# Mutating a nanobody against an LprI-like protein

The target was the lysozyme inhibitor LprI-like N-terminal domain-containing protein of *Enterococcus columbae*.

Target sequence: MDLLQAADAEYQQWDQLLNQIYTSLMQLLPTDKAQQLKQEEINWINEKENKANAIYNQQNNGSLNRLEAMNSRISSTKERCYALIQQYM

Starting nanobody, numbered sequentially along the chain: QVQLQESGGGLVQAGGSLRLSCAVSGSIFNIISMDWYRQAPGKQRELVASLFRYTTTIYADSVKGRFTITRDNAKNTVYLQMNSLKPEDTAVYYCHAVVQKRGPGSLLEDYWGQGTQVTVSS

Here is the predicted structure of the unmutated complex.
């Protein structure tokens, strides 16, 4: 499906940007803050997947649910990028 | 079944070097973190080094400048290069990973290796 493939590619681009943001922040943070931020991001990944899974598991068309779950991951990841930039940069 | 296999431990004189390896096997969608911990007799397990999201490194202050964590993404293997070893580095070293096992929807799980002994003689 072209729409799902396009959504996956966009998600990968935002996830790559998020990784670049983490790399920059961890170079700036003291070790204890870096460990705290690592744990916060592990927790956030689970929150992102829980939100997407709730969408995926709705009693609707399965392919639409997959696309909407991917759009949720994109939105969550974009919001996380902005939140980290606002908070630390 | 996800498994972590450490290797490279041993006995070394102070000032020497060792390289630890940890191979991750099993069906894994994504590896979020690969870490080294250590535990000396009578002490709590402590973080030594972490490689988070493939490129971000975190080191314990006691090992900065002496230890380097790296990863071979093609092999799902993490390395800990330990230089300028001190008797205080004597411990069992544990590999640890935080992974997404099945795909973008899977929640994170963590796994531990069985450990490898590092002994630094004075």
């Amino acid at each position: 499906m072209d729409l799902l493939q396009a959504a996956d590619a966009e998600y990968q681009q935002w996830d790559q940007l998020l990784n670049q943001i983490y790399t920059s922040l961890m170079q700036l943070l003291p070790t204890d803050k870096a460990q705290q931020l690592k744990q916060e991001e592990i927790n956030w990944i689970n929150e992102k997947e829980n939100k997407a899974n709730a969408i995926y598991n709705q009693q609707n068309n399965g392919s639409l649910n997959r696309l909407e779950a991917m759009n949720s991951r994109i939105s969550s990841t974009k919001e996380r990028c902005y939140a980290l930039i606002q908070q630390y940069m | 079944q996800v498994q972590l296999q450490e290797s490279g431990g041993g006995l070394v004189q102070a000032g020497g070097s060792l390289r630890l390896s940890c191979a991750v096997s099993g069906s894994i969608f994504n590896i979020i973190s690969m870490d080294w911990y250590r535990q000396a007799p009578g002490k709590q397990r402590e973080l030594v080094a972490s490689l988070f999201r493939y490129t971000t490194t975190i080191y314990a202050d006691s090992v900065k400048g002496r230890f380097t964590i790296t990863r071979d993404n093609a092999k799902n293997t993490v390395y800990l290069q330990m230089n300028s070893l001190k008797p205080e580095d004597t411990a069992v070293y544990y590999c640890h990973a935080v992974v997404q096992k099945r795909g973008p929807g899977s929640l994170l799980e963590d796994y531990w290796g069985q450990g490898t002994q590092v002994t630094v003689s004075s």

All structures and effects described here were predicted, and none was measured.

## Step 1: T56P

In the nanobody's CDR2, Thr56 hydrogen-bonded to target Thr23 and lay against Met26. Proline in its place ranked better, and the variant became the reference, the best design so far. The Pro56 backbone hydrogen-bonded to target Gln27, while nanobody Thr55 and Thr57 settled against target Thr23. Proline may have stiffened the loop in a shape that suited this helix.

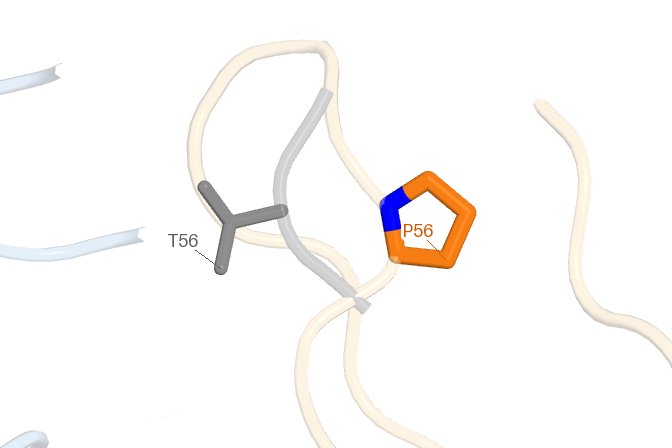
T56P, with no target residue near enough to draw; close-ups show old side chains in gray, new ones in orange and target residues in blue. Each close-up shows one of several predicted models, with close polar atoms joined by dashes; the text counts only contacts that most of the models share.

## Step 2: R53H and L107H

CDR2 Arg53 formed a salt bridge with target Asp15 and a hydrogen bond with Asn19, while CDR3 Leu107 rested on target Asn46 and Asn50. With histidine at both positions, computed binding went down. His53 only grazed Asn19, and His107 only grazed Asn46. Either loss could have been responsible.

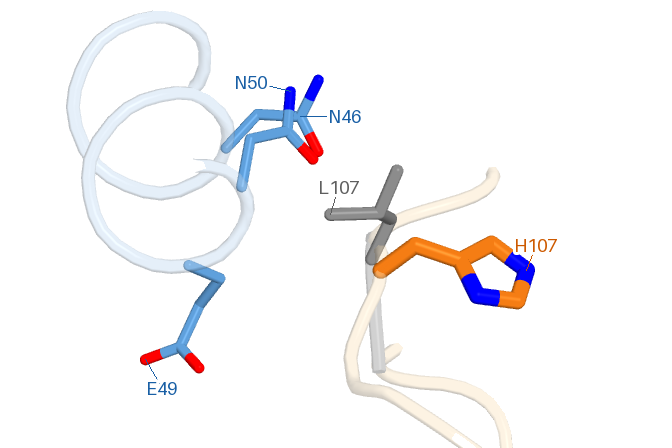
L107H beside target Asn46, Glu49 and Asn50.

## Step 3: D35Y

CDR1 Asp35 made a salt bridge with target Lys38. Tyrosine here was predicted to destabilize the complex severely, and no reliable pose emerged. Its bulky, neutral ring probably could not replace the charge pairing.

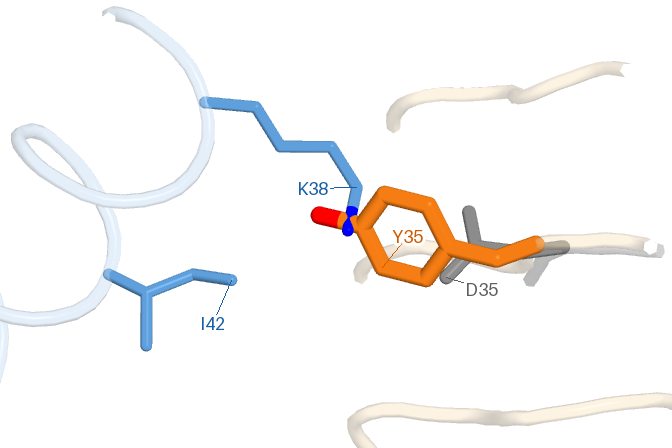
D35Y overlaid on the reference pose, with target Lys38 and Ile42.

## Step 4: L108Q

CDR3 Leu108 covered target Ile42, Ile45 and Asn46, and its backbone hydrogen-bonded to Asn46. The glutamine variant ranked worse. Gln108 still touched Ile45 and Asn46 and bonded to the Ile42 backbone, but neighboring Leu107 lost its packing. A polar amide seemed a poor match for two isoleucines.

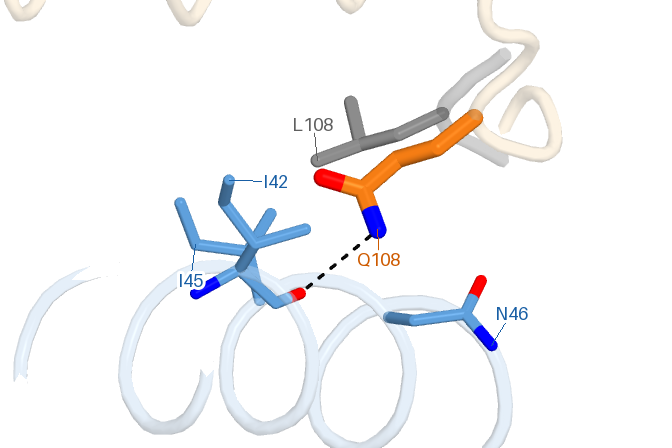
L108Q with target Ile42, Ile45 and Asn46.

## Step 5: T57L and V98R

CDR2 Thr57 sat against target Thr23 and Met26, and CDR3 Val98 against target Ile42. Together, the mutations were predicted to impair binding greatly. The pose shifted, carrying Leu57 to target Ala34, Gln35 and Lys38, while Arg98 stayed on Ile42. Extra bulk at 57 or positive charge near Lys38 might have displaced the nanobody.

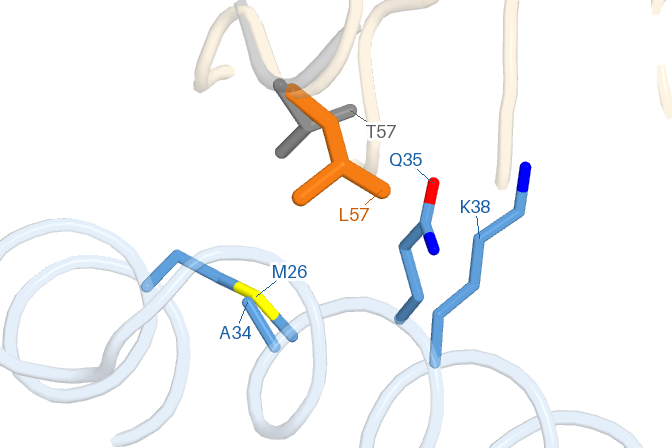
T57L with the reference overlaid on the new pose, near target Met26, Ala34, Gln35 and Lys38.

## Step 6: S33T and R53H

CDR1 Ser33 hydrogen-bonded to target Lys38, and Arg53 engaged target Asp15 and Asn19. Computed binding went up, and the reference took on both mutations. Thr33 packed against Lys38, perhaps helped by its added methyl group, while His53 hardly reached Asn19. The Asp15 salt bridge was thus dispensable here. This cast suspicion on L107H in step 2, although Thr33 might instead have offset a cost of His53.

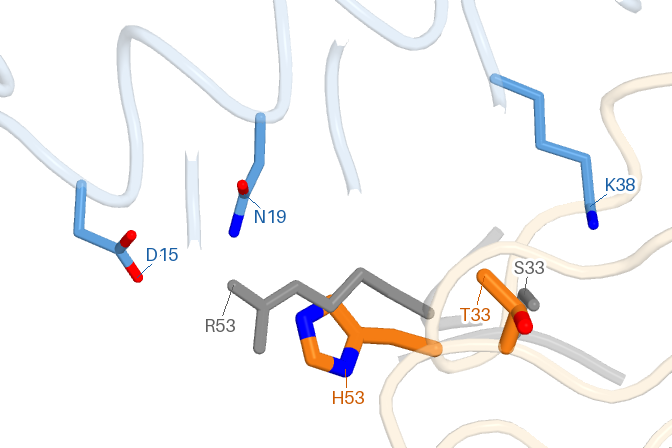
R53H and S33T with target Asp15, Asn19 and Lys38.

## Step 7: T57S

Nanobody Thr57, lying on target Thr23 and Met26, was trimmed to serine. The design ranked worse. Ser57 kept only Met26, and nanobody Phe52 also lost touch with Thr23. The threonine methyl group probably helped seat CDR2 on the helix.

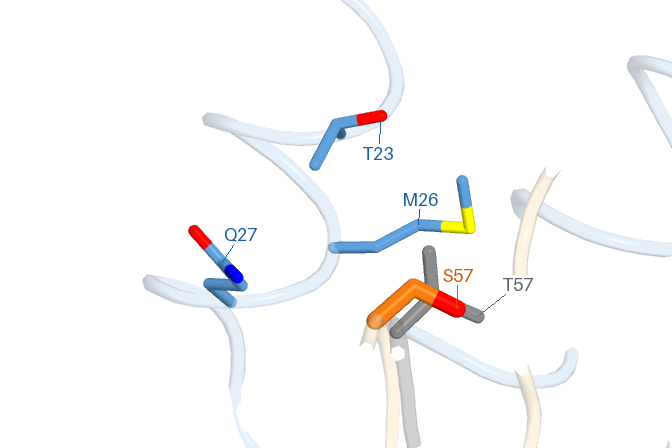
T57S beside target Thr23, Met26 and Gln27.

## Step 8: L108H

Nanobody Leu108, on target Ile42, Ile45 and Asn46, became histidine. Computed binding fell sharply. His108 merely brushed Asn46, Leu107 lost its packing, and the nanobody's Gly105 backbone released target Asn53. The leucine appeared to anchor this whole stretch of CDR3.

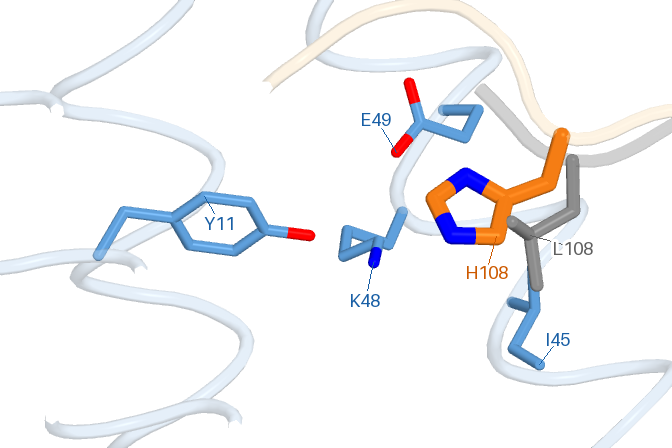
L108H with the reference overlaid on the new pose, near target Tyr11, Ile45, Lys48 and Glu49.

## Step 9: V98Y

Nanobody Val98, now only lightly touching target Ile42, was enlarged to tyrosine. The ranking was essentially unchanged, and the mutation was not kept. Tyr98 lay against Ile42, so there was apparently room for a ring but little reward for it.

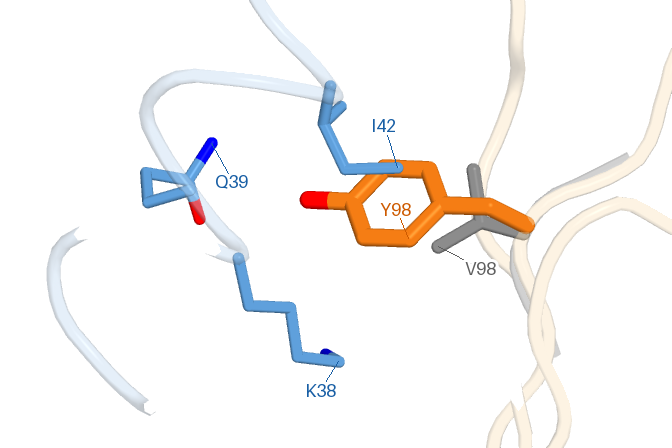
V98Y near target Lys38, Gln39 and Ile42.

## Step 10: V98Y, P104G and S106N

Three CDR3 residues had only glancing contacts: Val98 with target Ile42, Pro104 with target Glu49 and Arg73, and Ser106 with Glu49. Mutating all three was predicted to stabilize the complex, and this variant became the reference. Tyr98 met Ile42, Gly104 made no lasting contact, and Asn106 both packed against and hydrogen-bonded to Glu49. Since V98Y alone had been neutral, the gain plausibly involved the new hydrogen bond, a more flexible loop, or both.

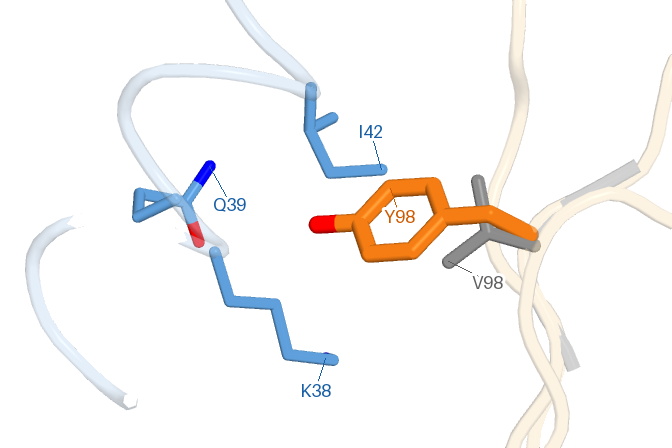
V98Y in the triple mutant, with target Lys38, Gln39 and Ile42.

## Step 11: L108F

Nanobody Leu108 still lay on target Ile42 and Ile45, with its backbone bonded to Asn46. Phenylalanine was predicted to impair binding. The ring moved onto Ile45 and Glu49, and backbone hydrogen bonds to target Gln27 and Asn53 disappeared. The site seemed to need leucine's shape as well as its hydrophobicity.

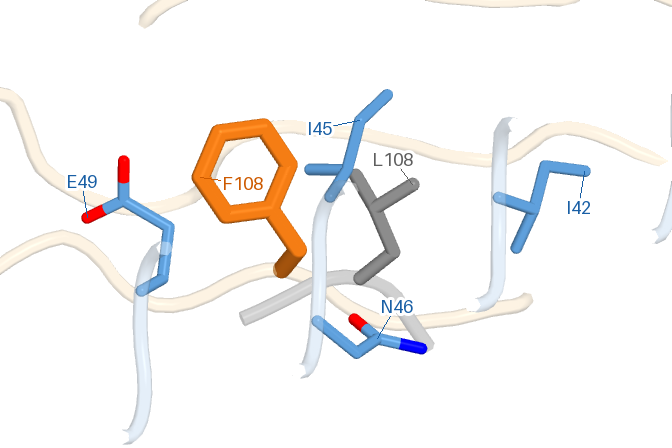
L108F with target Ile42, Ile45, Asn46 and Glu49.

## Step 12: I58A, L107F and L108N

CDR2 Ile58 nestled among target Met26, Ala34, Gln35 and Lys38. In CDR3, Leu107 touched target Asn46 and Glu49, and Leu108 the two isoleucines. The triple mutant ranked far worse and could not be placed with confidence. Two hydrophobic anchors had probably been weakened at once, though no single mutation could be blamed.

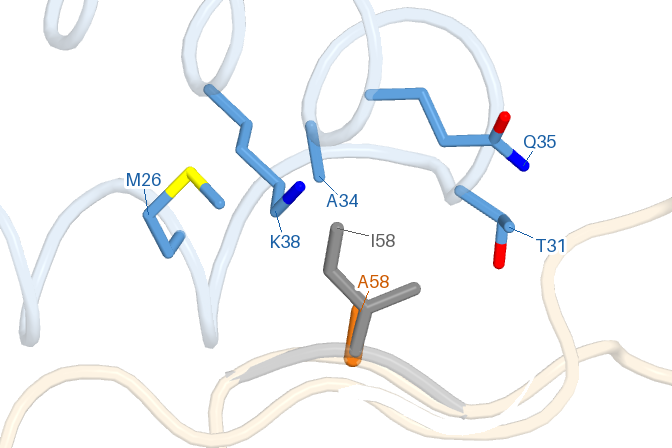
I58A overlaid on the reference pose, with target Met26, Thr31, Ala34, Gln35 and Lys38.

## Step 13: L107M

Nanobody Leu107 rested on target Asn46 and Glu49. With methionine, computed binding held about level, so the reference kept leucine. Met107 preserved both contacts and added target Asn50, suggesting that either aliphatic chain could serve.

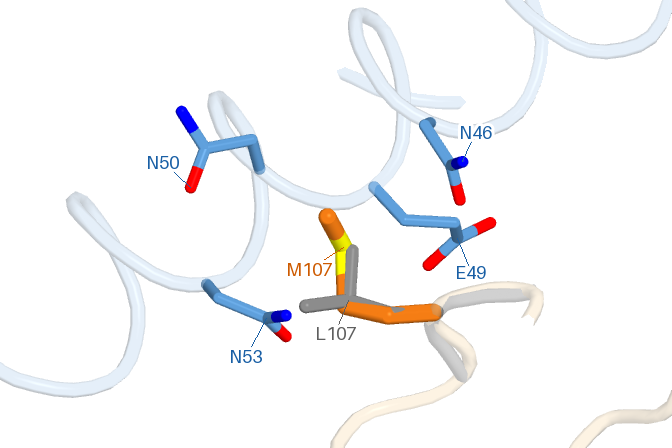
L107M with target Asn46, Glu49, Asn50 and Asn53.

## Step 14: F52L, P56R and Y98K

In the nanobody, Phe52 covered target Asn19, Tyr22 and Thr23, the Pro56 backbone bonded to target Gln27, and Tyr98 touched target Ile42. These mutations were predicted to destabilize the complex greatly. With no dependable pose, the cause remained open: lost aromatic packing, a looser CDR2 and added positive charge were all candidates.

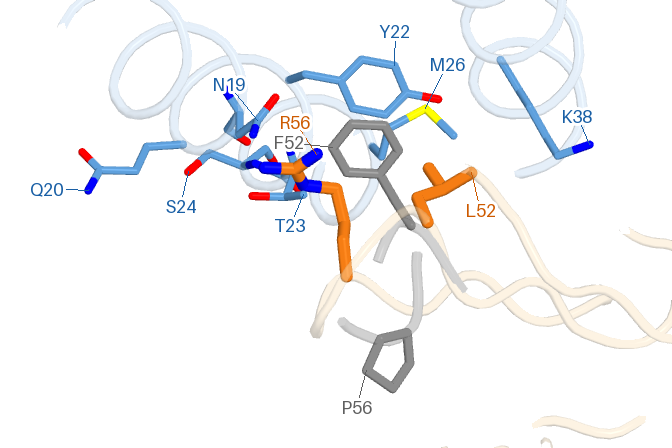
P56R and F52L overlaid on the reference pose, with target residues including Asn19, Tyr22, Thr23 and Met26.

## Step 15: I32V, T57L and N106D

CDR1 Ile32 skimmed target Ile45, while the nanobody's Thr57 lay on target Thr23 and Met26 and its Asn106 bonded to target Glu49. Computed binding dropped steeply. Val32 had no steady partner, Leu57 added target Tyr22, and the Pro56 bond to target Gln27 vanished. Asp106 gained a salt bridge with target Arg73 but sat close to the like-charged Glu49. Repulsion may have contributed, as may Leu57, shared with step 5.

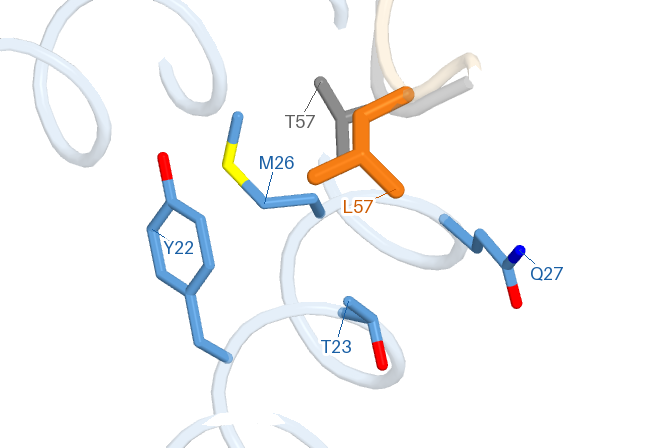
T57L with target Tyr22, Thr23, Met26 and Gln27.

## Step 16: D35N

Nanobody Asp35, the salt-bridge partner of target Lys38, became asparagine. The variant ranked far worse. It adopted a different pose, with Asn35 just reaching target Gln20. Because the two side chains are nearly the same size, the negative charge was probably what mattered.

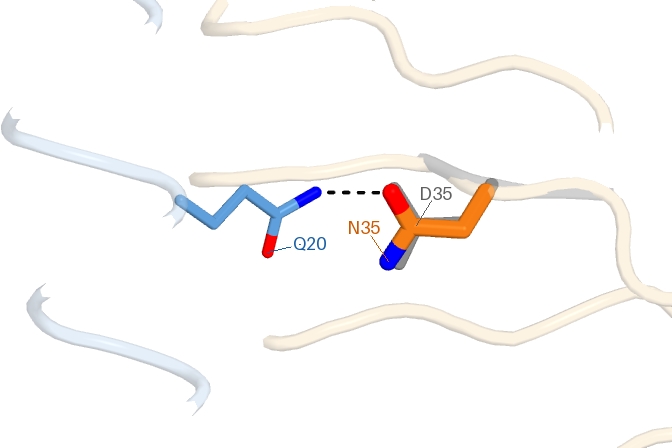
D35N with the reference overlaid on the new pose, near target Gln20.

## Step 17: D35L, F52A and Y98N

The nanobody's Asp35 paired with target Lys38, its Phe52 covered target Asn19, Tyr22 and Thr23, and its Tyr98 met target Ile42. Replacing them was predicted to impair binding severely, and no credible pose remained. Judging by steps 3 and 16, losing Asp35 might have sufficed, leaving the other effects unknown.

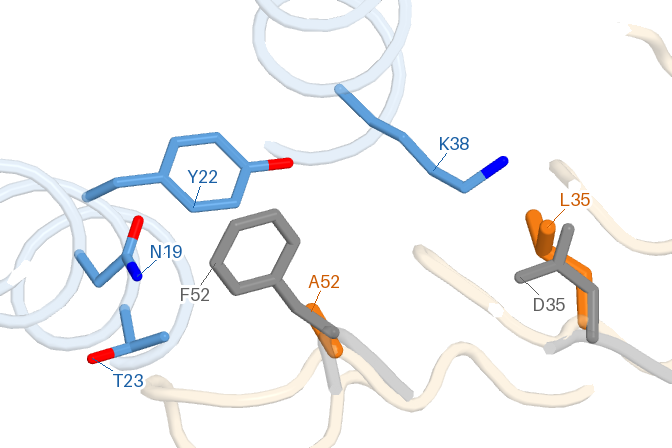
F52A and D35L overlaid on the reference pose, with target Asn19, Tyr22, Thr23 and Lys38.

## What the predictions favored

The best design came from step 10 and carried S33T, R53H, T56P, V98Y, P104G and S106N. It ranked far better than the start, with a confidently predicted interface.

Final nanobody: QVQLQESGGGLVQAGGSLRLSCAVSGSIFNIITMDWYRQAPGKQRELVASLFHYTPTIYADSVKGRFTITRDNAKNTVYLQMNSLKPEDTAVYYCHAYVQKRGGGNLLEDYWGQGTQVTVSS

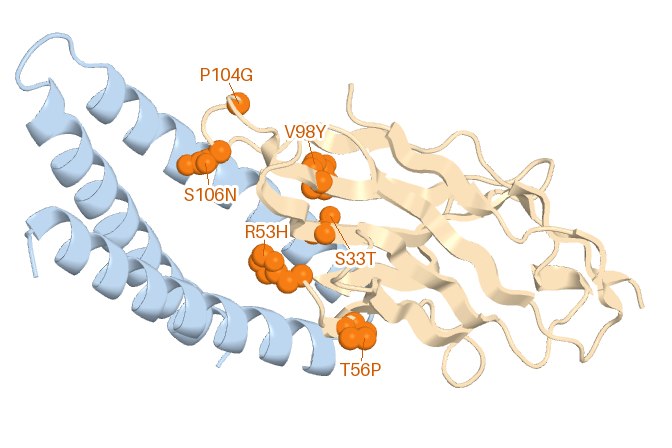
The final complex, with the target in pale blue, the nanobody in pale orange and the mutated side chains as orange spheres.

On this helical surface, the predictions most clearly favored two nanobody residues: a negatively charged Asp35 opposite target Lys38, and Leu108 on target Ile42 and Ile45. In CDR2, they favored Pro56 near target Gln27 and the compact, branched Thr57 on target Thr23 and Met26. Nanobody Phe52 and Ile58 supplied broad hydrophobic packing, although neither was mutated alone.

Nanobody Thr33 against target Lys38 and a neutral Asn106 donating a hydrogen bond to target Glu49 both arrived in favorable combinations. Nanobody position 107 accepted leucine or methionine, and position 98 valine or tyrosine.

The predictions argued against removing the charge at nanobody position 35, placing polar or aromatic side chains at 108, and shrinking 57 to serine. Leucine at 57, a positive charge at 98, aspartate at 106 and histidine at 107 also looked risky, but were tested only alongside other mutations.